# Antibody Fv variants against a bacterial glutaredoxin

A tyrosine between two active-site cysteines marks the site addressed here on bacterial glutaredoxin, a small redox protein. The binder is an antibody Fv. All structures and outcomes below are computed, and none is an experimental measurement.

Target sequence: MQKVVIYTKPDCPYCADAKELFTKKGVQFEEIQVDKNPEKLQEMVKLSNRRSVPQIFINNKSIGGFEELSKLATSGELDTLLKTE

Starting Fv: VH: EVQLLESGGGLVQPGGSLRLSCAASGFTFIIKPMSWVRQAPGKGLEWVSSISTLTSKTYYADSVKGRFTISRDNSKNTLYLQMNSLRAEDTAVYYCARQGFFGLRSDNYNWVWGQGTTVTVSS VL: QAVLTQPASLSASPGASASLTCTLRSGFDVGLYDIYWYQQKPGSPPQYLLRYASDLDKQQGSGVPSRFSGSKDASANAGILLISGLQSEDEADYYCMIFRGLDMVFGGGTKLTVL

Backbone model:
Amino acid sequence: MQKVVIYTKPDCPYCADAKELFTKKGVQFEEIQVDKNPEKLQEMVKLSNRRSVPQIFINNKSIGGFEELSKLATSGELDTLLKTE
Amino acid sequence: EVQLLESGGGLVQPGGSLRLSCAASGFTFIIKPMSWVRQAPGKGLEWVSSISTLTSKTYYADSVKGRFTISRDNSKNTLYLQMNSLRAEDTAVYYCARQGFFGLRSDNYNWVWGQGTTVTVSS
Amino acid sequence: QAVLTQPASLSASPGASASLTCTLRSGFDVGLYDIYWYQQKPGSPPQYLLRYASDLDKQQGSGVPSRFSGSKDASANAGILLISGLQSEDEADYYCMIFRGLDMVFGGGTKLTVL
């Protein structure tokens, strides 16, 4: 089962685009909002080595932010990653 | 070098239409949200419209909803703004803008603005 | 009432510091928003300066001198752009911006004069 986790903030256009991409692909995801939860922000930074949102994880592996996600989607590699069990 | 080059501005009567274009180069166009921002003479910046990346969702300021349509042609690296039912208050310089975001490279953090194209709506 | 309020003008001497404010309307908490700053010189398009959410979540624009920095004043519910060591080329209009949902919201701008 492919587990998708997205760290987000409200009022974040890239975050909205990332969520919509997974929604249109019929992929369920867990959203972790970091704006009011310092522990979740620190968790995101520890796991991704990045302070920006969105940060995307597939099967507990860091994909990166929106740019990296978009490149995977454009190349078709994202669909492959989502099919891997 | 990242560049945005607007065109299509001009003088038009109230009720008229114009189509603005923004030719983009120097970056991967399809993965970047794009915006139109306008500035009336002697006034501040006003957001007009944005378009998302792969989903192509569109967003509009209340002042232009139903009259303006943003679109993109990723095969031509071009952003468009179709402006219908123009009013005097639409008179402005229209800037094309590439939104910045957090990425691995410094050139992806910068917002990039074009030079603008002038729209004048006057009888 | 405007969502973002900036003073219309501010003057400062060369070599001094200028503190430009961007005050959020009641009902908005500055602590929850990324504050974007842009510089615009006469006859030119705006240029991105920096984004500030916190000391751990900020980004300087490419090529923007370190004398430009961002902060927040929670008690005033305001974002702050600090320009230290003012130079004559810093004379410009300065705009703040936030995302409200997916909409972009600009302040009215501050004209900074360096005398």

The prefixes H: and L: denote the binder's heavy and light chains, and target residues carry no prefix. Numbering is sequential along each chain and follows no antibody scheme.

In the starting model, the heavy chain covers the tyrosine, Y14, and the helical surface bearing E20, L21, F66 and E67. The light chain meets P13 and the loop residues K9 and D11. Each trial mutates the reference, meaning the best design so far, and is compared with it.

## 1. H:F101K and H:L104Y

Together, H:F101K and H:L104Y are predicted to weaken binding. In the reference, these CDR-H3 residues both touch the target, H:F101 at Y14 and E67, and H:L104 at R50 and E68. The variant has no reliable pose. Losing the ring beside Y14 may matter, but the two mutations cannot be judged separately.

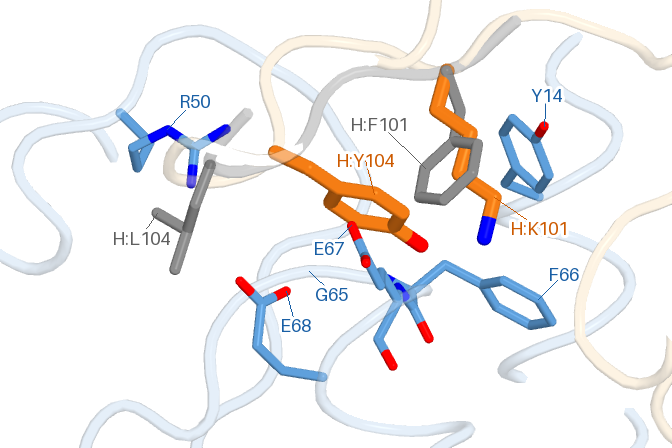
H:F101K and H:L104Y, laid onto the reference pose near Y14, R50, E67 and E68, with old side chains gray, new ones orange and target residues blue. In every panel, a dashed line is a polar contact in that particular model; only those that persist from model to model count as bonds in the text.

## 2. L:F99N and L:G101K

The variant carrying L:F99N and L:G101K comes out behind in the prediction. In CDR-L3, L:F99 rests against D11 and P13, while L:G101 makes a backbone hydrogen bond to D11. The mutant cannot be placed with confidence, so lost aromatic packing and reduced backbone freedom are only possible causes.

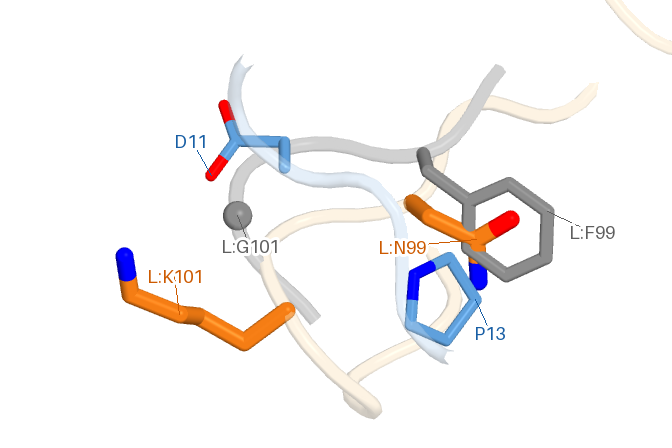
L:F99N and L:G101K with D11 and P13.

## 3. H:T53E

H:T53E is predicted to be very harmful. The CDR-H2 threonine lies against F66, and no dependable pose emerges with glutamate. A longer, negative side chain probably fits poorly beside that hydrophobic ring and the nearby acidic D17.

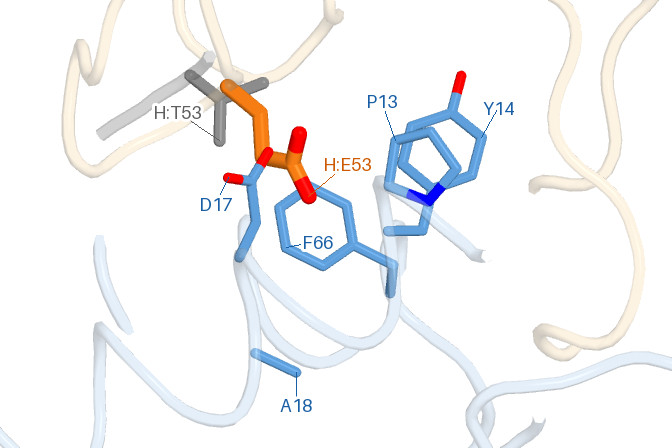
H:T53E, laid onto the reference pose near Y14, D17 and F66.

## 4. H:G103P

With H:G103P, the Fv is predicted to bind more weakly. The glycine has no persistent target contact and the variant's pose is uncertain, so contacts do not explain the result. Proline may restrict the shapes CDR-H3 can adopt.

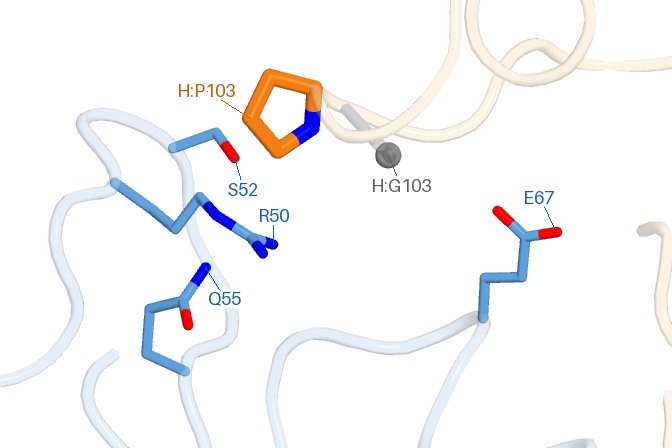
H:G103P with R50, S52, Q55 and E67.

## 5. H:T53A and H:L104S

Combining H:T53A and H:L104S is predicted to strengthen binding greatly, and this variant becomes the reference. Alanine keeps the F66 contact with less bulk. Serine trades leucine's packing against R50 and E68 for a hydrogen bond to E67, a natural pairing of hydroxyl and carboxylate.

Elsewhere, H:T55 reaches L21 and H:K57 forms a salt bridge with E20. K9 loses both its salt bridge with L:D57 and its unfavorable proximity to L:R51, and L:F99 leaves D11. These shifts suggest that the Fv settles differently, and neither mutation can take sole credit.

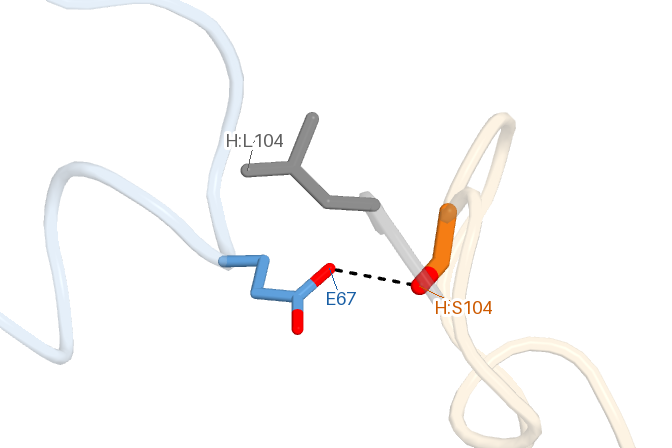
H:L104S beside E67, with the old binder laid onto the new pose.

## 6. L:L102N

The L:L102N variant is predicted to bind more tightly and is carried forward. Leucine sits against P13 and A16, whereas asparagine only grazes them, and L:Y33 gains a hydrogen bond to D11. The benefit may therefore be indirect, arising from a small adjustment of the light-chain loops.

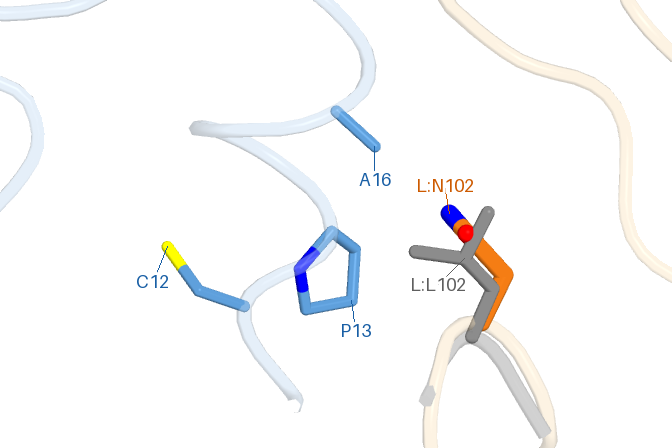
L:L102N with C12, P13 and A16.

## 7. H:K57H

H:K57H is predicted to weaken binding. The CDR-H2 lysine lies along E20 and forms a salt bridge with it. Histidine, shorter and mostly uncharged at neutral pH, hardly reaches E20, and H:T55 loses its contact with L21. The missing charge pair is the likely cost.

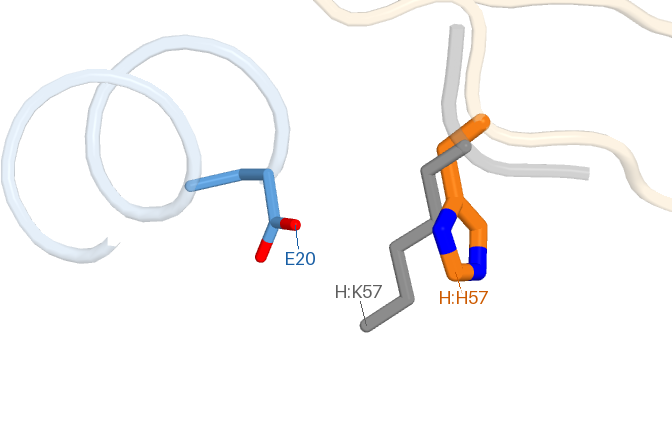
H:K57H beside E20.

## 8. H:F101R and L:D57L

The pair H:F101R and L:D57L comes out far behind in the prediction. H:F101 contacts Y14, F66 and E67 and has a backbone hydrogen bond to Y14. Arginine stays against Y14 and E67 and adds a salt bridge to the latter, but gives up F66 and the backbone bond. H:S104 and H:N108 also lose their hydrogen bonds to E67.

In CDR-L2, L:D57 touches S52, while its replacement only brushes L41 and R51. New hydrogen bonds from H:S52 and H:A53 to D17 do not compensate. Disruption around F66 and E67 is a plausible cause, although the light-chain mutation may contribute.

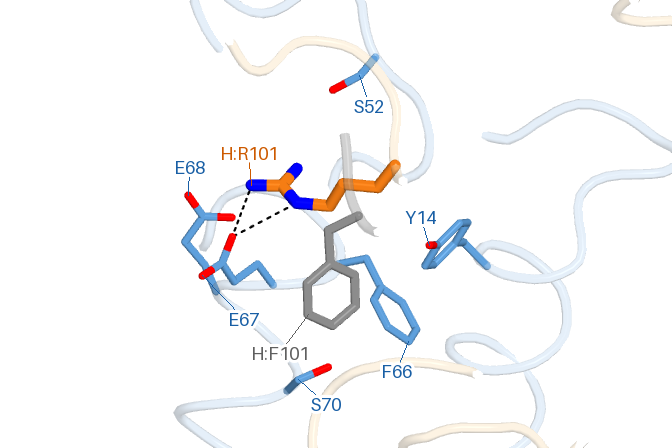
H:F101R with nearby target residues, including Y14, F66 and E67.

## 9. L:L56E

L:L56E is predicted to be harmless but brings no gain, so the reference stands. Both side chains rest against R51. Despite its complementary charge, glutamate forms no salt bridge in the model.

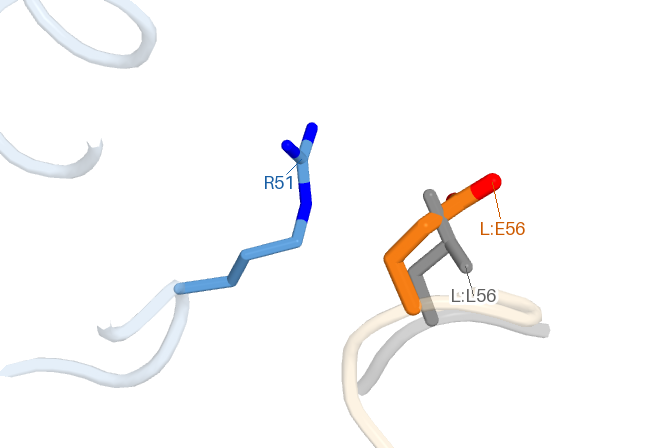
L:L56E beside R51.

## 10. L:F99L

With L:F99L, the design is predicted to bind much more weakly. Leucine still touches P13, but the heavy-chain contacts shift. H:K57 loses its packing and salt bridge with E20, and H:T55 leaves L21. Meanwhile, H:I30 meets T74, and H:A53 and H:L54 gain backbone hydrogen bonds to D17. The aromatic ring against P13 may help orient the whole Fv.

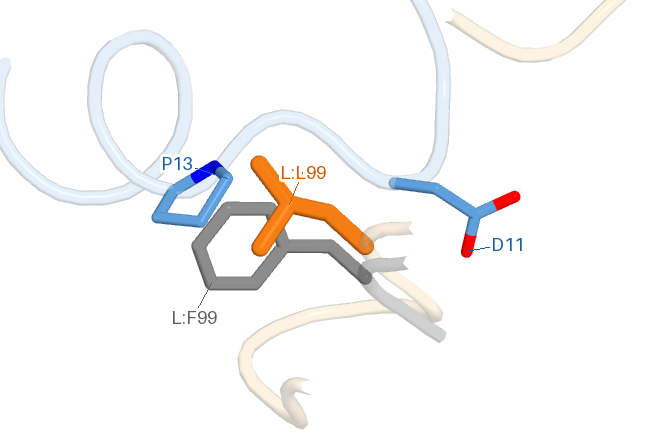
L:F99L with D11 and P13.

## 11. H:P33R

H:P33R comes out ahead in the prediction and joins the reference. The CDR-H1 proline touches only Y14. Arginine lies against both P13 and Y14, makes a backbone hydrogen bond to Y14 and forms a salt bridge with D17. Its combination of reach and positive charge probably explains the gain.

Nearby, H:A53 gains a backbone hydrogen bond to D17. H:Q99 now contacts Y14 and makes a backbone hydrogen bond to it in place of H:G100, while L:Y33 loses its hydrogen bond to D11.

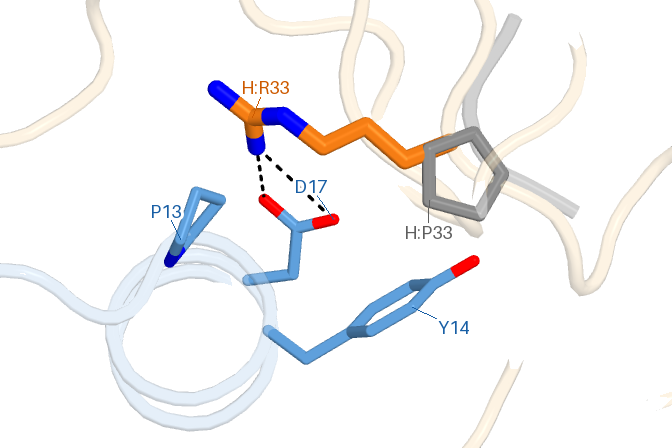
H:P33R with P13, Y14 and D17.

## 12. H:A53K and L:F99D

Introducing H:A53K with L:F99D is predicted to weaken binding severely. In the reference, H:A53 touches F66 and has a backbone hydrogen bond to D17, and L:F99 covers P13. The variant yields no trustworthy pose. Both mutations put charge at a nonpolar contact, and trials 3 and 10 suggest that either position could be responsible.

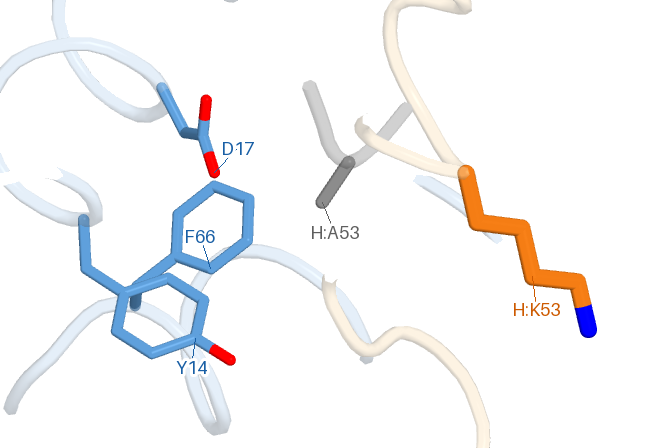
H:A53K with Y14, D17 and F66.

## 13. L:L56S

L:L56S leaves predicted binding about the same and is not kept. Serine maintains the contact with R51, which suggests that leucine's hydrophobic bulk adds little here.

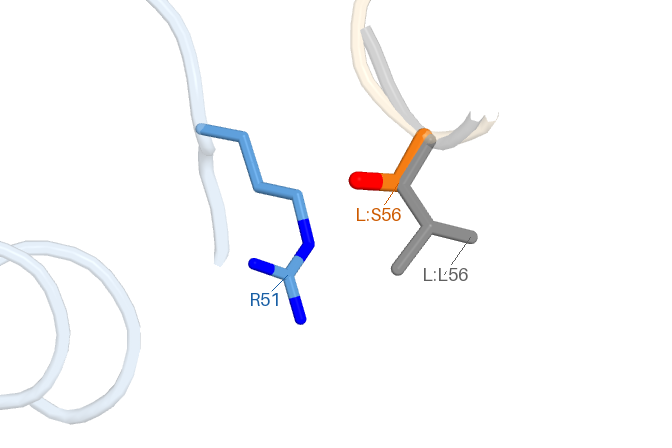
L:L56S beside R51.

## 14. H:Q99Y and H:S104R

The combination of H:Q99Y and H:S104R comes out level in the prediction, leaving the reference in place. Tyrosine keeps glutamine's packing against Y14 and adds P13, but lacks the backbone hydrogen bond. Arginine gives up serine's hydrogen bond to E67 and finds no lasting partner. Either these bonds are dispensable or gains and losses cancel.

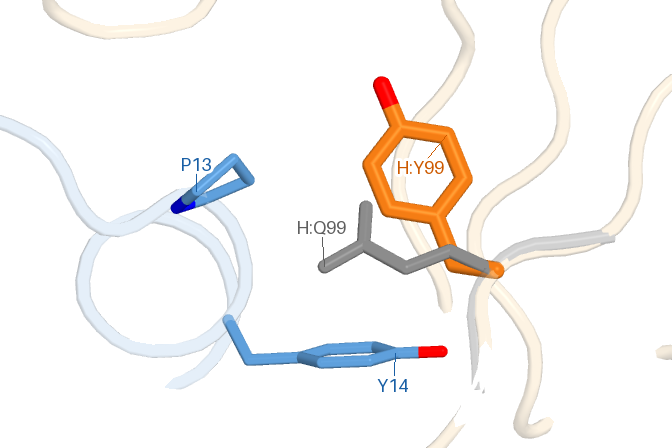
H:Q99Y with P13 and Y14.

## 15. L:Y33D and L:L56N

L:Y33D and L:L56N are together predicted to be roughly neutral and are not adopted. In CDR-L1, tyrosine's packing against D11 gives way to a close approach of two negative charges. Asparagine, like leucine, touches R51. The contacts do not explain why the expected repulsion has no evident cost.

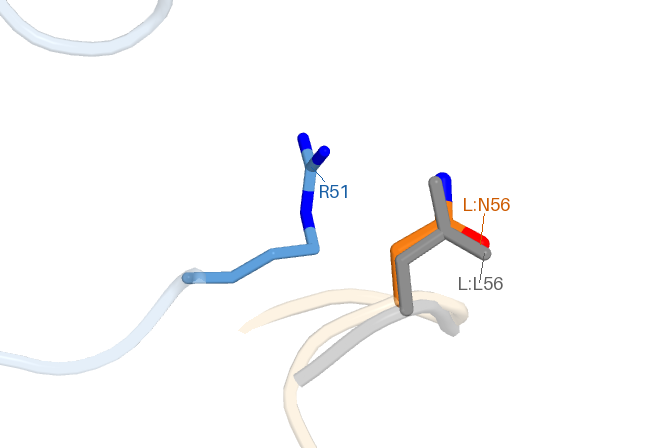
L:L56N beside R51.

## The best design and what the target favors

The best design is the variant from trial 11, which carries H:P33R, H:T53A, H:L104S and L:L102N. It is predicted to bind far more tightly than the starting Fv, and its interface is modelled with confidence.

Final Fv: VH: EVQLLESGGGLVQPGGSLRLSCAASGFTFIIKRMSWVRQAPGKGLEWVSSISALTSKTYYADSVKGRFTISRDNSKNTLYLQMNSLRAEDTAVYYCARQGFFGSRSDNYNWVWGQGTTVTVSS VL: QAVLTQPASLSASPGASASLTCTLRSGFDVGLYDIYWYQQKPGSPPQYLLRYASDLDKQQGSGVPSRFSGSKDASANAGILLISGLQSEDEADYYCMIFRGNDMVFGGGTKLTVL

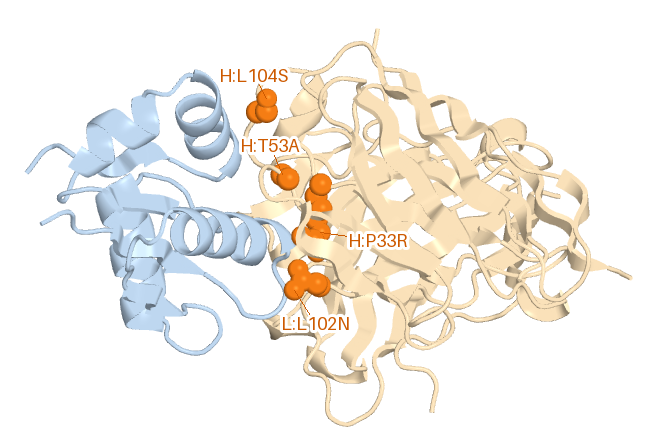
The final complex, with the target pale blue, the binder pale orange and side chains that differ from the start as orange spheres.

The predictions favor a binder that covers P13, Y14 and F66 and pairs long, basic side chains with the neighboring helical acids: H:R33 with D17 and H:K57 with E20. They favor an aromatic ring at L:F99 against P13, where even leucine falls well short, and asparagine over leucine at L:N102. Evidence that rests largely on paired mutations also supports a small side chain at H:A53 beside F66 and a ring at H:F101 against Y14 and F66.

H:S104 offers E67 a hydrogen bond, though this may be replaceable, and L:L56 tolerates each substitution tried. The changes to avoid, according to the predictions, are long charged side chains at H:A53, proline at H:G103, loss of the L:F99 ring and loss of the salt bridge to E20.